Client: The target is a putative minor capsid protein from Macrococcus canis: MTQLPLSFLIHEMEYHEFYGSDSWDTDLYRDPVTVKNIRFDETTVYSKDLTERKIVANGVVFVDGFHSTPILDYKEESKVYINGKKYIIVKVIPCYQPQSNTIHHYELEVV

The starting minibinder is: MRLNIIKELLELAKDMPRYSEEYSSIMFFIRELFERYSDDEEEKEKVKQLSNDELYEFAEEYVKANQ

Here is the predicted structure of the unmutated complex.
């Protein structure tokens, strides 16, 4: 079982799971959960569109499958707070260990 | 490409035994970074073919060339 070193996972976030929208199109969120031992990298993410490259995210949160606690199933449209700044998860990429259904880490693209 | 992340991961790896699981986990993560965030298909294919030690050296040169 491989895992990222704890010394790399120096950040934490407040995760508010997207729950749906009410009849007024207001986004609803579950109570916040503090996720510890994550890595936030605020570097632009570009699309792989063959016709043009577009900015699709302003950063990526790396969530380690072992050290990052608690273990969650992340949902798109959820909000996170990192260092007091608000971001929205636009893409959740599960990255599995080789030839396994066991998560190595998640990549959360955020705006 | 996520150069600062790669640079930090290489610094962590330099003092690790090359046969350790920690070293292997860092190399796996670096491969995933190239697969996910490189827009050069030849680069991604090359990284797939490298051993961990070859990848370490390639990534060092990559960071130096792109900083």
């Amino acid at each position: 079982m491989t895992q990222l070193p704890l010394s790399f996972l120096i950040h934490e976030m407040e995760y508010h799971e997207f729950y749906g929208s009410d009849s007024w199109d207001t986004d609803l969120y579950r109570d916040p959960v503090t996720v510890k031992n994550i890595r936030f990298d605020e570097t632009t993410v570009y699309s792989k569109d063959l016709t043009e490259r577009k900015i699709v995210a302003n950063g990526v949160v790396f969530v380690d499958g072992f050290h990052s606690t608690p273990i969650l199933d992340y949902k798109e449209e959820s909000k996170v707070y990192i260092n007091g700044k608000k971001y929205i998860i636009v893409k959740v990429i599960p990255c599995y260990q080789p030839q396994s259904n066991t998560i190595h880490h998640y990549e959360l693209e955020v705006v | 490409m996520r150069l600062n992340i790669i640079k930090e991961l290489l610094e962590l790896a330099k003092d690790m035994p090359r046969y350790s699981e920690e070293y292997s986990s860092i190399m796996f993560f670096i491969r995933e970074l190239f697969e996910r965030y490189s827009d050069d298909e030849e680069e991604k294919e090359k990284v797939k073919q490298l051993s961990n030690d070859e990848l370490y050296e390639f990534a060092e040169e990559y960071v130096k060339a792109n900083q």

Consultant: All structures and binding outcomes here are predicted from modelled interfaces, not measured.

Client: Does swapping Phe28Tyr and Glu41Lys into the binder sacrifice binding strength?

Consultant: Yes, predicted strength falls. In the binder's second helix, Tyr28 still rests against the target's Pro98 and His104, and its hydroxyl adds a hydrogen bond to the target's Tyr96 backbone. Position 41, in the third helix, has no steady contact either way. The contacts don't explain the loss.

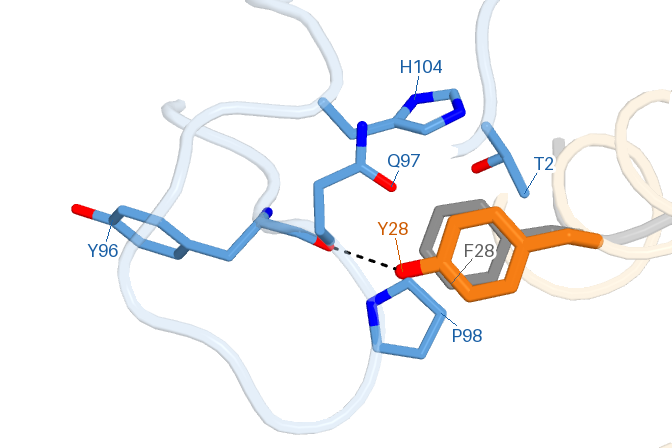
Phe28Tyr near the target's Tyr96, Pro98 and His104, with the old side chain gray, the new one orange and the target's residues blue. Throughout, dashed lines are the polar contacts of just the one model drawn; a bond that most other predictions lack is treated as absent in the text.

Client: Is binding preserved, improved or reduced when Phe28Tyr comes with Glu21Asp?

Consultant: Reduced, in the prediction. The shorter Asp21 loses a faint touch on the target's Met1 and Thr2, while Tyr28 makes the same hydrogen bond. Tyrosine is the shared suspect, perhaps because its hydroxyl is costly to take out of water, but neither mutant isolates it.

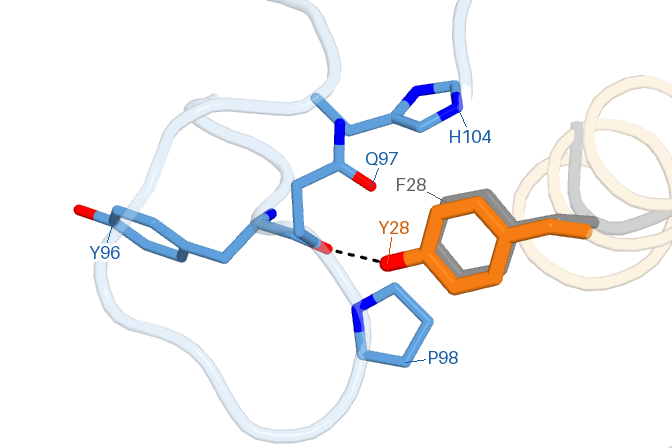
Phe28Tyr beside the target's Tyr96, Pro98 and His104.

Client: Do Pro17Ser and Ser24Ala undermine what the incumbent, still the starting design, does well?

Consultant: Yes, predicted binding weakens. Neither the loop position 17 nor the second-helix position 24 steadily touches the target, before or after. Losing proline might loosen the binder's loop, but the contacts offer no explanation.

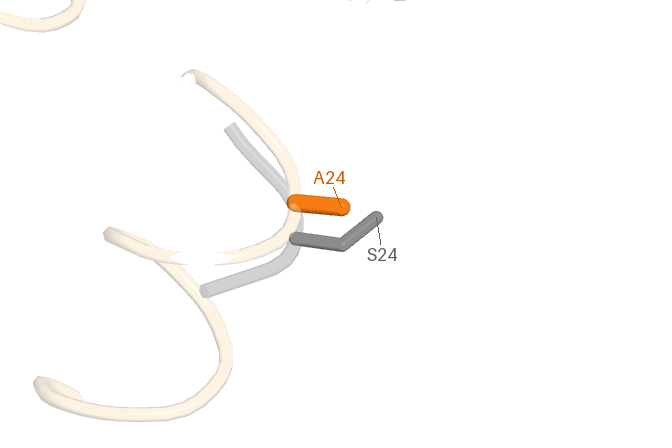
Ser24Ala, with no target residue close enough to draw.

Client: Do Arg2Ser and Glu35Ile sacrifice strength?

Consultant: No, predicted strength improves, making this the incumbent. Near the binder's N-terminus, Arg2 formed a salt bridge with the target's Asp41 and contacted Thr43 and Val60; little Ser2 simply hydrogen-bonds to Asp41. Ile35 only grazes the target's Lys48, where Glu35 had a backbone hydrogen bond. A compact partner may suit Asp41, though neither swap can be credited alone.

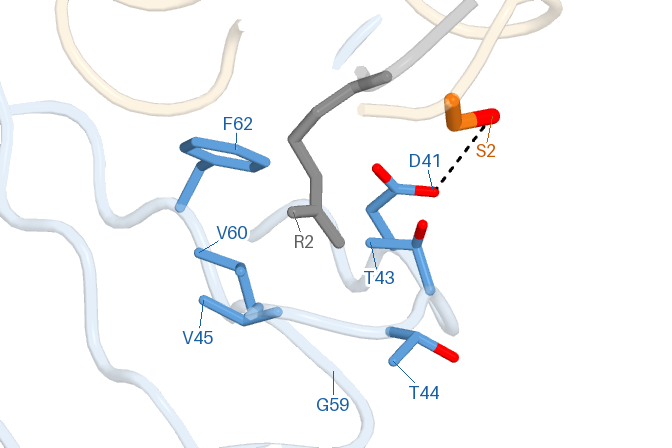
Arg2Ser near the target's Asp41, Thr43 and Val60.

Client: Is binding preserved, improved or reduced following Leu9Phe and Ser25Asp?

Consultant: Sharply reduced in the prediction, with no reliable bound arrangement. The binder's Leu9 lay against the target's Phe8, and its Ser25 hydrogen-bonded to the target's Gln3 backbone and His104. A larger ring might crowd the first site, or a charged carboxylate might fit the second poorly.

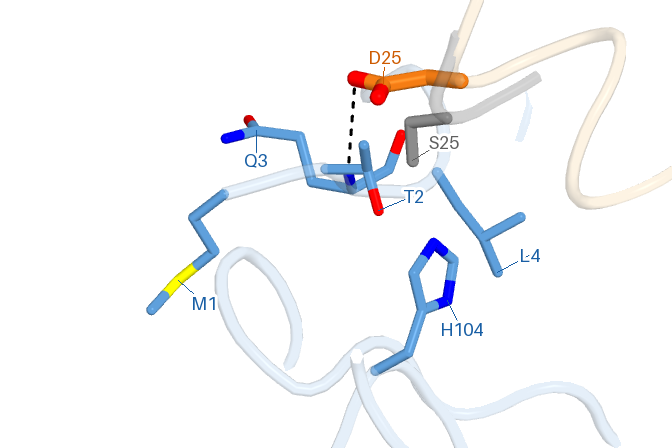
Ser25Asp beside the target's Gln3, Leu4 and His104.

Client: Do Glu8Arg and Leu12Met, in the first helix, undermine the incumbent?

Consultant: Yes, the predicted loss is large. The binder's Glu8 leaned on the target's Phe8 and formed a salt bridge with Arg39; arginine only skims both. Met12 extends leucine's contact with the target's Pro5 to Ser7 and Phe8. Putting a positive charge beside Arg39 seems the likelier problem.

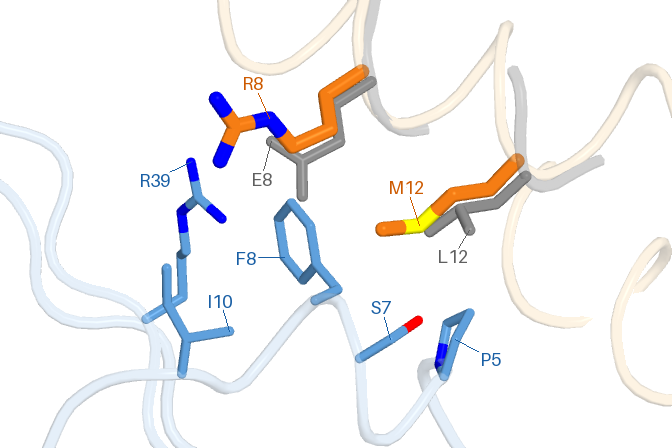
Leu12Met and Glu8Arg near the target's Pro5, Phe8 and Arg39.

Client: Do Leu12Ile and Tyr19Ser sacrifice strength?

Consultant: No, strength is predicted to improve, and both swaps join the incumbent. Ile12 touches the target's Phe8 as well as Pro5, and the binder's Ile5 shifts from the target's Arg39 to Phe62. Branched isoleucine may fit this nonpolar patch better. Loop position 19 has no steady contact either way, but could contribute indirectly.

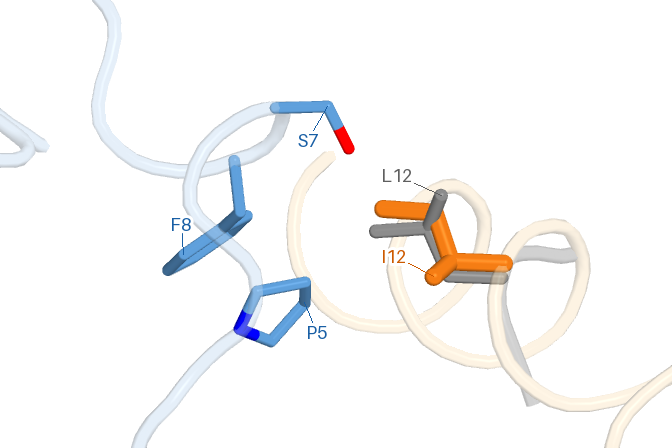
Leu12Ile beside the target's Pro5, Ser7 and Phe8.

Client: Is binding preserved, improved or reduced with Leu33Ile and Ser38Ile?

Consultant: Greatly reduced, as modelled. Ile33 retains leucine's contact with the target's Phe62, but Ile38, in the loop after the second helix, loses serine's backbone hydrogen bond to the target's Lys48. The binder's Tyr37 also leaves the target's Val60 and Glu107 and bonds to Glu109. Either branched side chain may disturb this end of the helix.

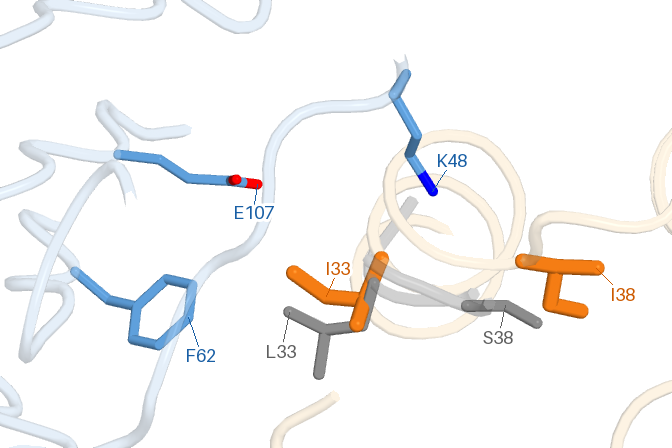
Leu33Ile and Ser38Ile near the target's Lys48, Phe62 and Glu107.

Client: Do Ile5Leu and Glu41Lys undermine the incumbent?

Consultant: No, the mutant keeps pace in predicted binding, and the incumbent stays. Leu5, in the first helix, retains the target's Phe8, Asp41 and Phe62 and adds Arg39, as suits a similarly sized nonpolar residue. The binder's Lys41 again has no steady contact, and its apparent harmlessness adds to the suspicion of Phe28Tyr.

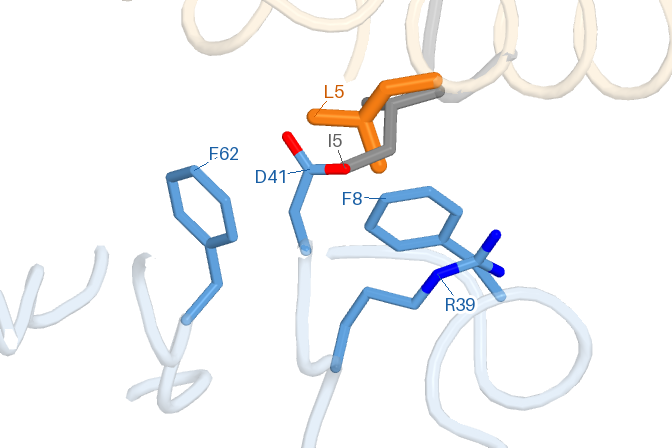
Ile5Leu among the target's Phe8, Arg39, Asp41 and Phe62.

Client: Do Ser25Leu and Asp39Glu sacrifice strength?

Consultant: Yes, a great deal of predicted strength. Leu25 touches the target's Thr2 but cannot make serine's hydrogen bonds, and the binder's Phe28 loses the target's His104. In the binder's loop, Glu39 keeps the salt bridge to the target's Arg53 and adds contact with Tyr46. Together with the Ser25Asp mutant, this suggests position 25 needs a small, neutral hydrogen-bonding residue.

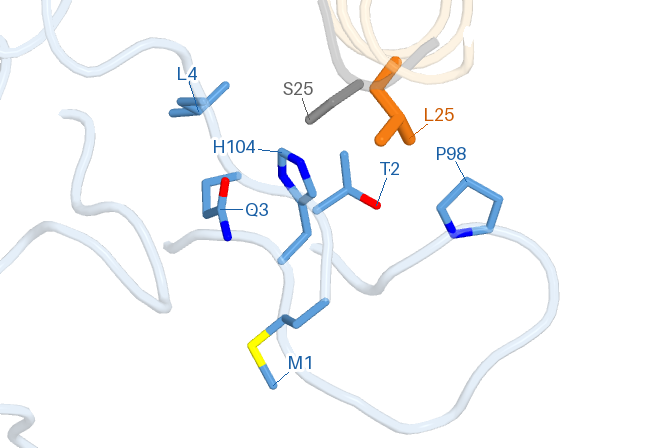
Ser25Leu near the target's Thr2, Gln3 and His104.

Client: Is binding preserved, improved or reduced following Phe29Tyr and Glu32Ala?

Consultant: Predicted binding is much reduced. The binder's Phe29 nestled among the target's Leu4, Phe8, Phe62 and His105; Tyr29 loses Phe8 and picks up His104. Ala32 just brushes the target's Glu107, where glutamate had no steady contact. The hydroxyl probably sits badly in this largely nonpolar pocket.

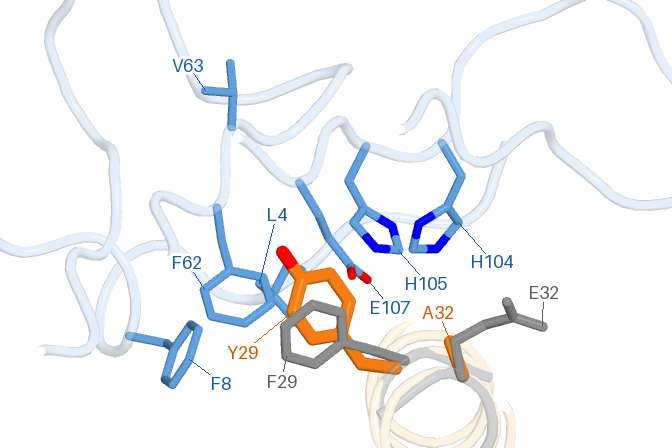
Phe29Tyr and Glu32Ala near the target's Leu4, Phe8, Phe62, His105 and Glu107.

Client: Do Ile26Met and Phe28Ile undermine the incumbent?

Consultant: Yes, severely, by the prediction. Met26 keeps isoleucine's contact with the target's Pro5. The binder's Phe28 spanned the target's Met1, Pro98 and His104, whereas Ile28 reaches only Pro98. A broad, flat ring seems to cover that surface better.

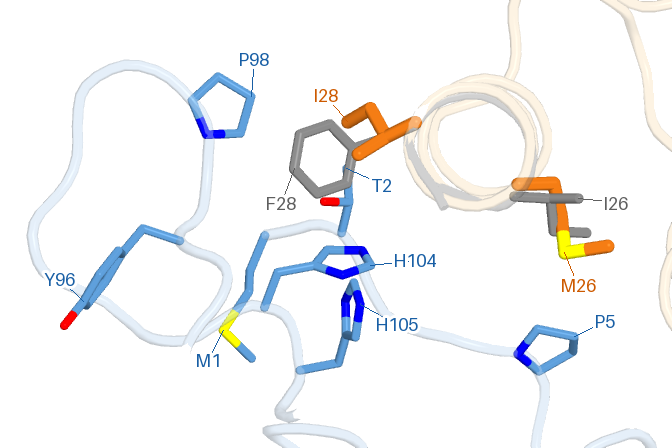
Phe28Ile and Ile26Met near the target's Met1, Pro5, Pro98 and His104.

Client: Do Glu8Leu and Tyr37Trp sacrifice strength?

Consultant: Yes, computed strength drops steeply. Leu8 still touches the target's Phe8 but cannot pair with Arg39. Trp37 keeps a hydrogen bond to the target's Glu107, yet trades Val45 and Val60 for Phe62. The binder's Asp39 also loses its salt bridge to the target's Arg53. Both lost charge and added bulk could matter.

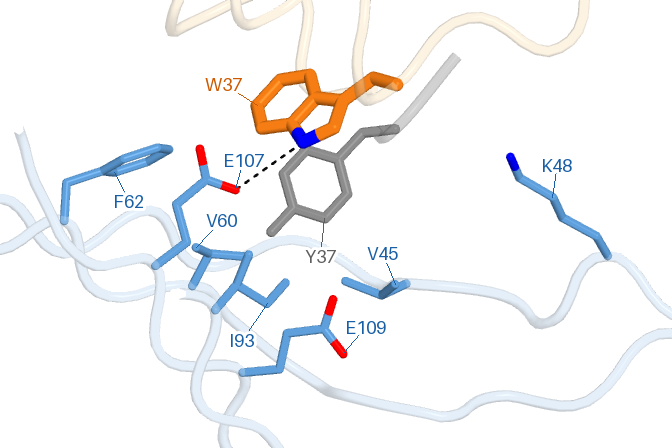
Tyr37Trp near the target's Val45, Val60, Phe62 and Glu107.

Client: Is binding preserved, improved or reduced with Ile5Leu and Glu21Asp?

Consultant: Preserved, as predicted, so the incumbent stands. Leu5 again adds the target's Arg39. Asp21 now touches the target's Met1 and hydrogen-bonds to its backbone, while the binder's Arg36 loses some contact with the target's Glu107. These conservative swaps seem to rearrange contacts without net gain.

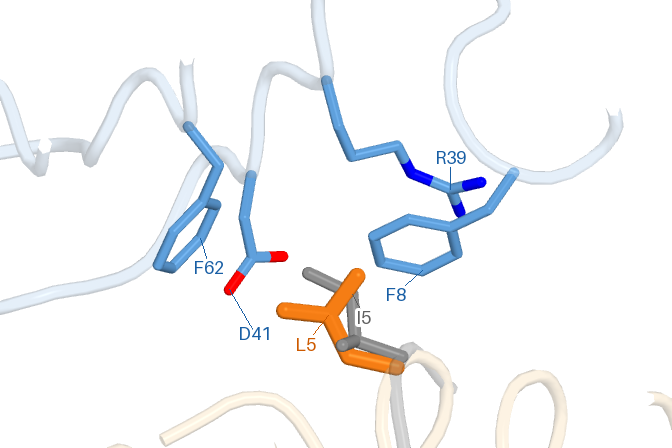
Ile5Leu beside the target's Phe8, Arg39, Asp41 and Phe62.

Client: Do Glu8Trp and Arg36Lys undermine the incumbent?

Consultant: Yes, predicted binding is far weaker, and no dependable pose emerges. Tryptophan removes the charge that paired with the target's Arg39. The binder's Arg36 lay along the target's Ile93 and formed a salt bridge with Glu107; lysine keeps the charge but lacks arginine's reach and flat tip. Either change could be responsible.

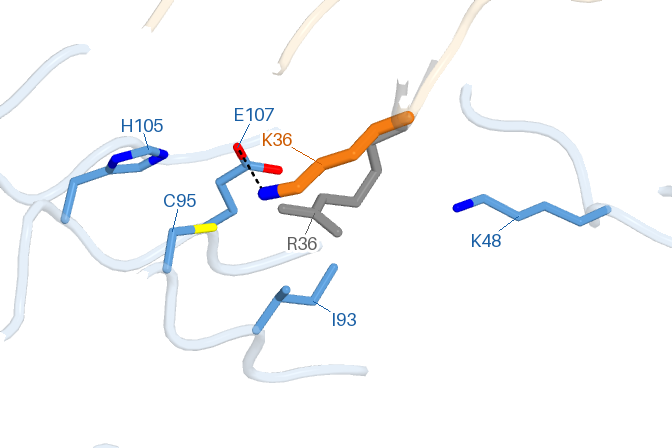
Arg36Lys near the target's Ile93, His105 and Glu107.

Client: Do Phe28Met and Phe29Met sacrifice strength?

Consultant: Yes, the modelled loss is heavy. Met28 gives up the target's Met1, Met29 gives up His105, and the binder's Tyr37 slips off the target's Val60. Methionine is nonpolar but flexible, and probably cannot reproduce the fit of rigid rings.

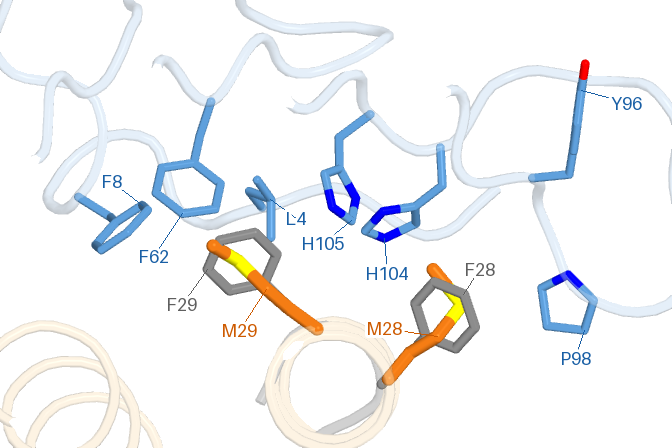
Phe29Met and Phe28Met near the target's Phe8, Phe62, Pro98 and His105.

Client: Is binding preserved, improved or reduced following Phe29Asn and Tyr37Phe?

Consultant: Drastically reduced in the prediction, with no trustworthy placement on the target. Asn29 offers a small polar group where a nonpolar ring sat, and Phe37 lacks the hydroxyl that bonded to the target's Glu107. Both are plausible causes.

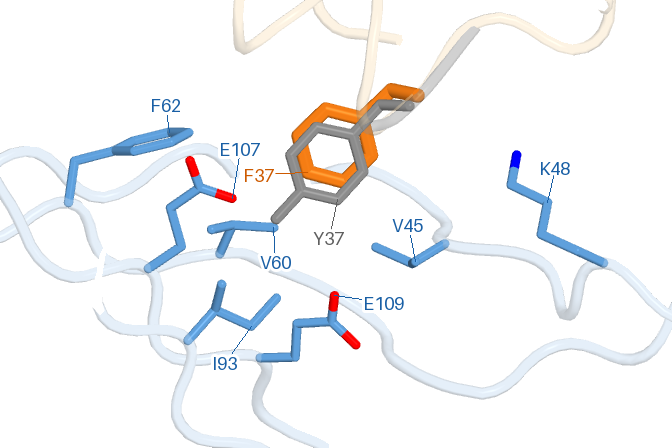
Tyr37Phe, overlaid on the earlier design's pose, near the target's Val45, Val60 and Glu107.

Client: Do Ile5Leu and Glu45Lys undermine the incumbent?

Consultant: No, predicted binding stays level, and the incumbent is retained. Leu5 keeps isoleucine's partners and adds the target's Arg39. The binder's position 45, in the third helix, has no steady target contact with either charge, which may be why the reversal is tolerated.

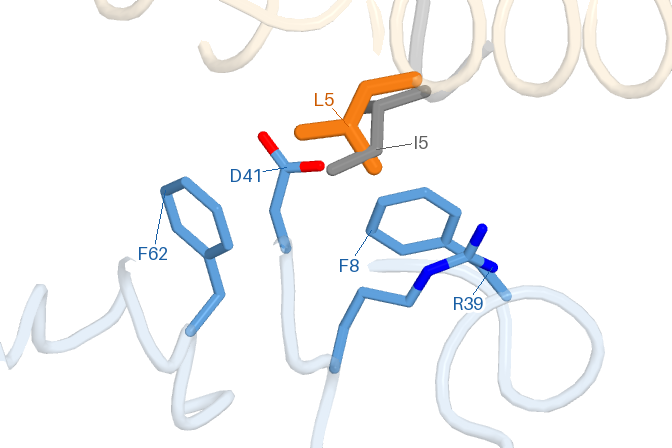
Ile5Leu with the target's Phe8, Arg39, Asp41 and Phe62.

Client: Do Phe28Ile and Phe29Ile sacrifice strength?

Consultant: Yes, predicted strength falls far. Ile28 loses the target's Met1, Ile29 loses Phe8, and the binder's Tyr37 pulls away from the target's Val60. Nonpolar character alone appears insufficient here; ring size and shape probably matter too.

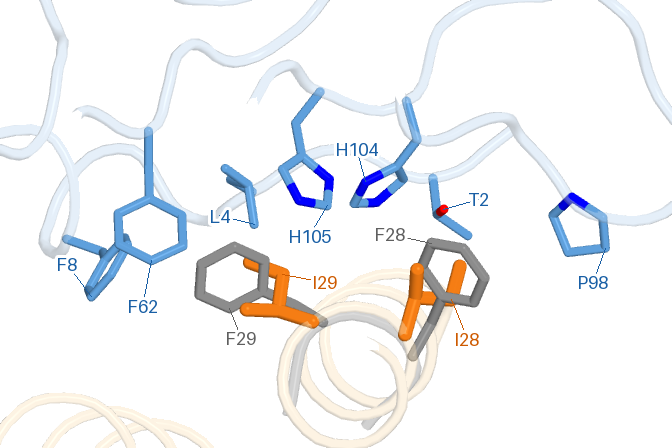
Phe29Ile and Phe28Ile near the target's Phe8, Phe62, Pro98 and His104.

Client: Which design comes out best?

Consultant: The one carrying Arg2Ser, Leu12Ile, Tyr19Ser and Glu35Ile, predicted to bind far better than the start, with a confidently modelled interface: MSLNIIKELLEIAKDMPRSSEEYSSIMFFIRELFIRYSDDEEEKEKVKQLSNDELYEFAEEYVKANQ

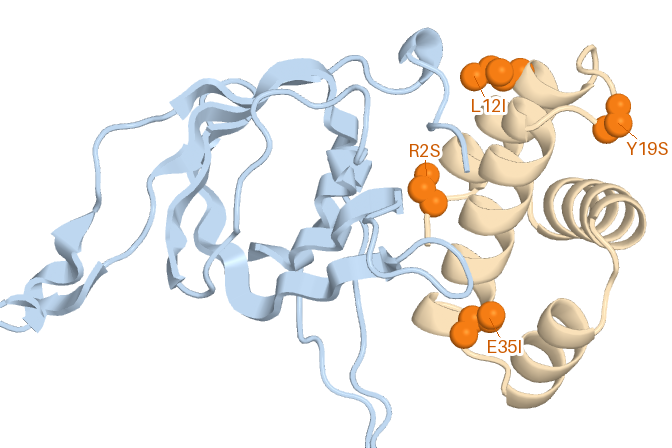
The whole final complex, with the target pale blue, the binder pale orange and side chains that differ from the start as orange spheres.

Client: What does this target want from a binder?

Consultant: The predictions favor nonpolar coverage of the target's Pro5, Phe8 and Phe62, supplied by the binder's Ile5 or Leu5, Leu9, Ile12, Ile26 and Leu33. They favor phenylalanine at binder position 28, against the target's Pro98 and His104, and at 29, among its Leu4, Phe8, Phe62 and His105.

Around these, they favor matched polar partners: the binder's Ser2 for the target's Asp41, Glu8 for Arg39, Ser25 for Gln3 and His104, Arg36 and Tyr37 for Glu107, Ser38 for Lys48, and an acid at 39 for Arg53.

They argue against replacing either phenylalanine, removing the negative charge at 8, enlarging Ser25, or altering the binder's residues 36 to 38. Because swaps came in pairs, these preferences are inferences, best supported where several mutants agree.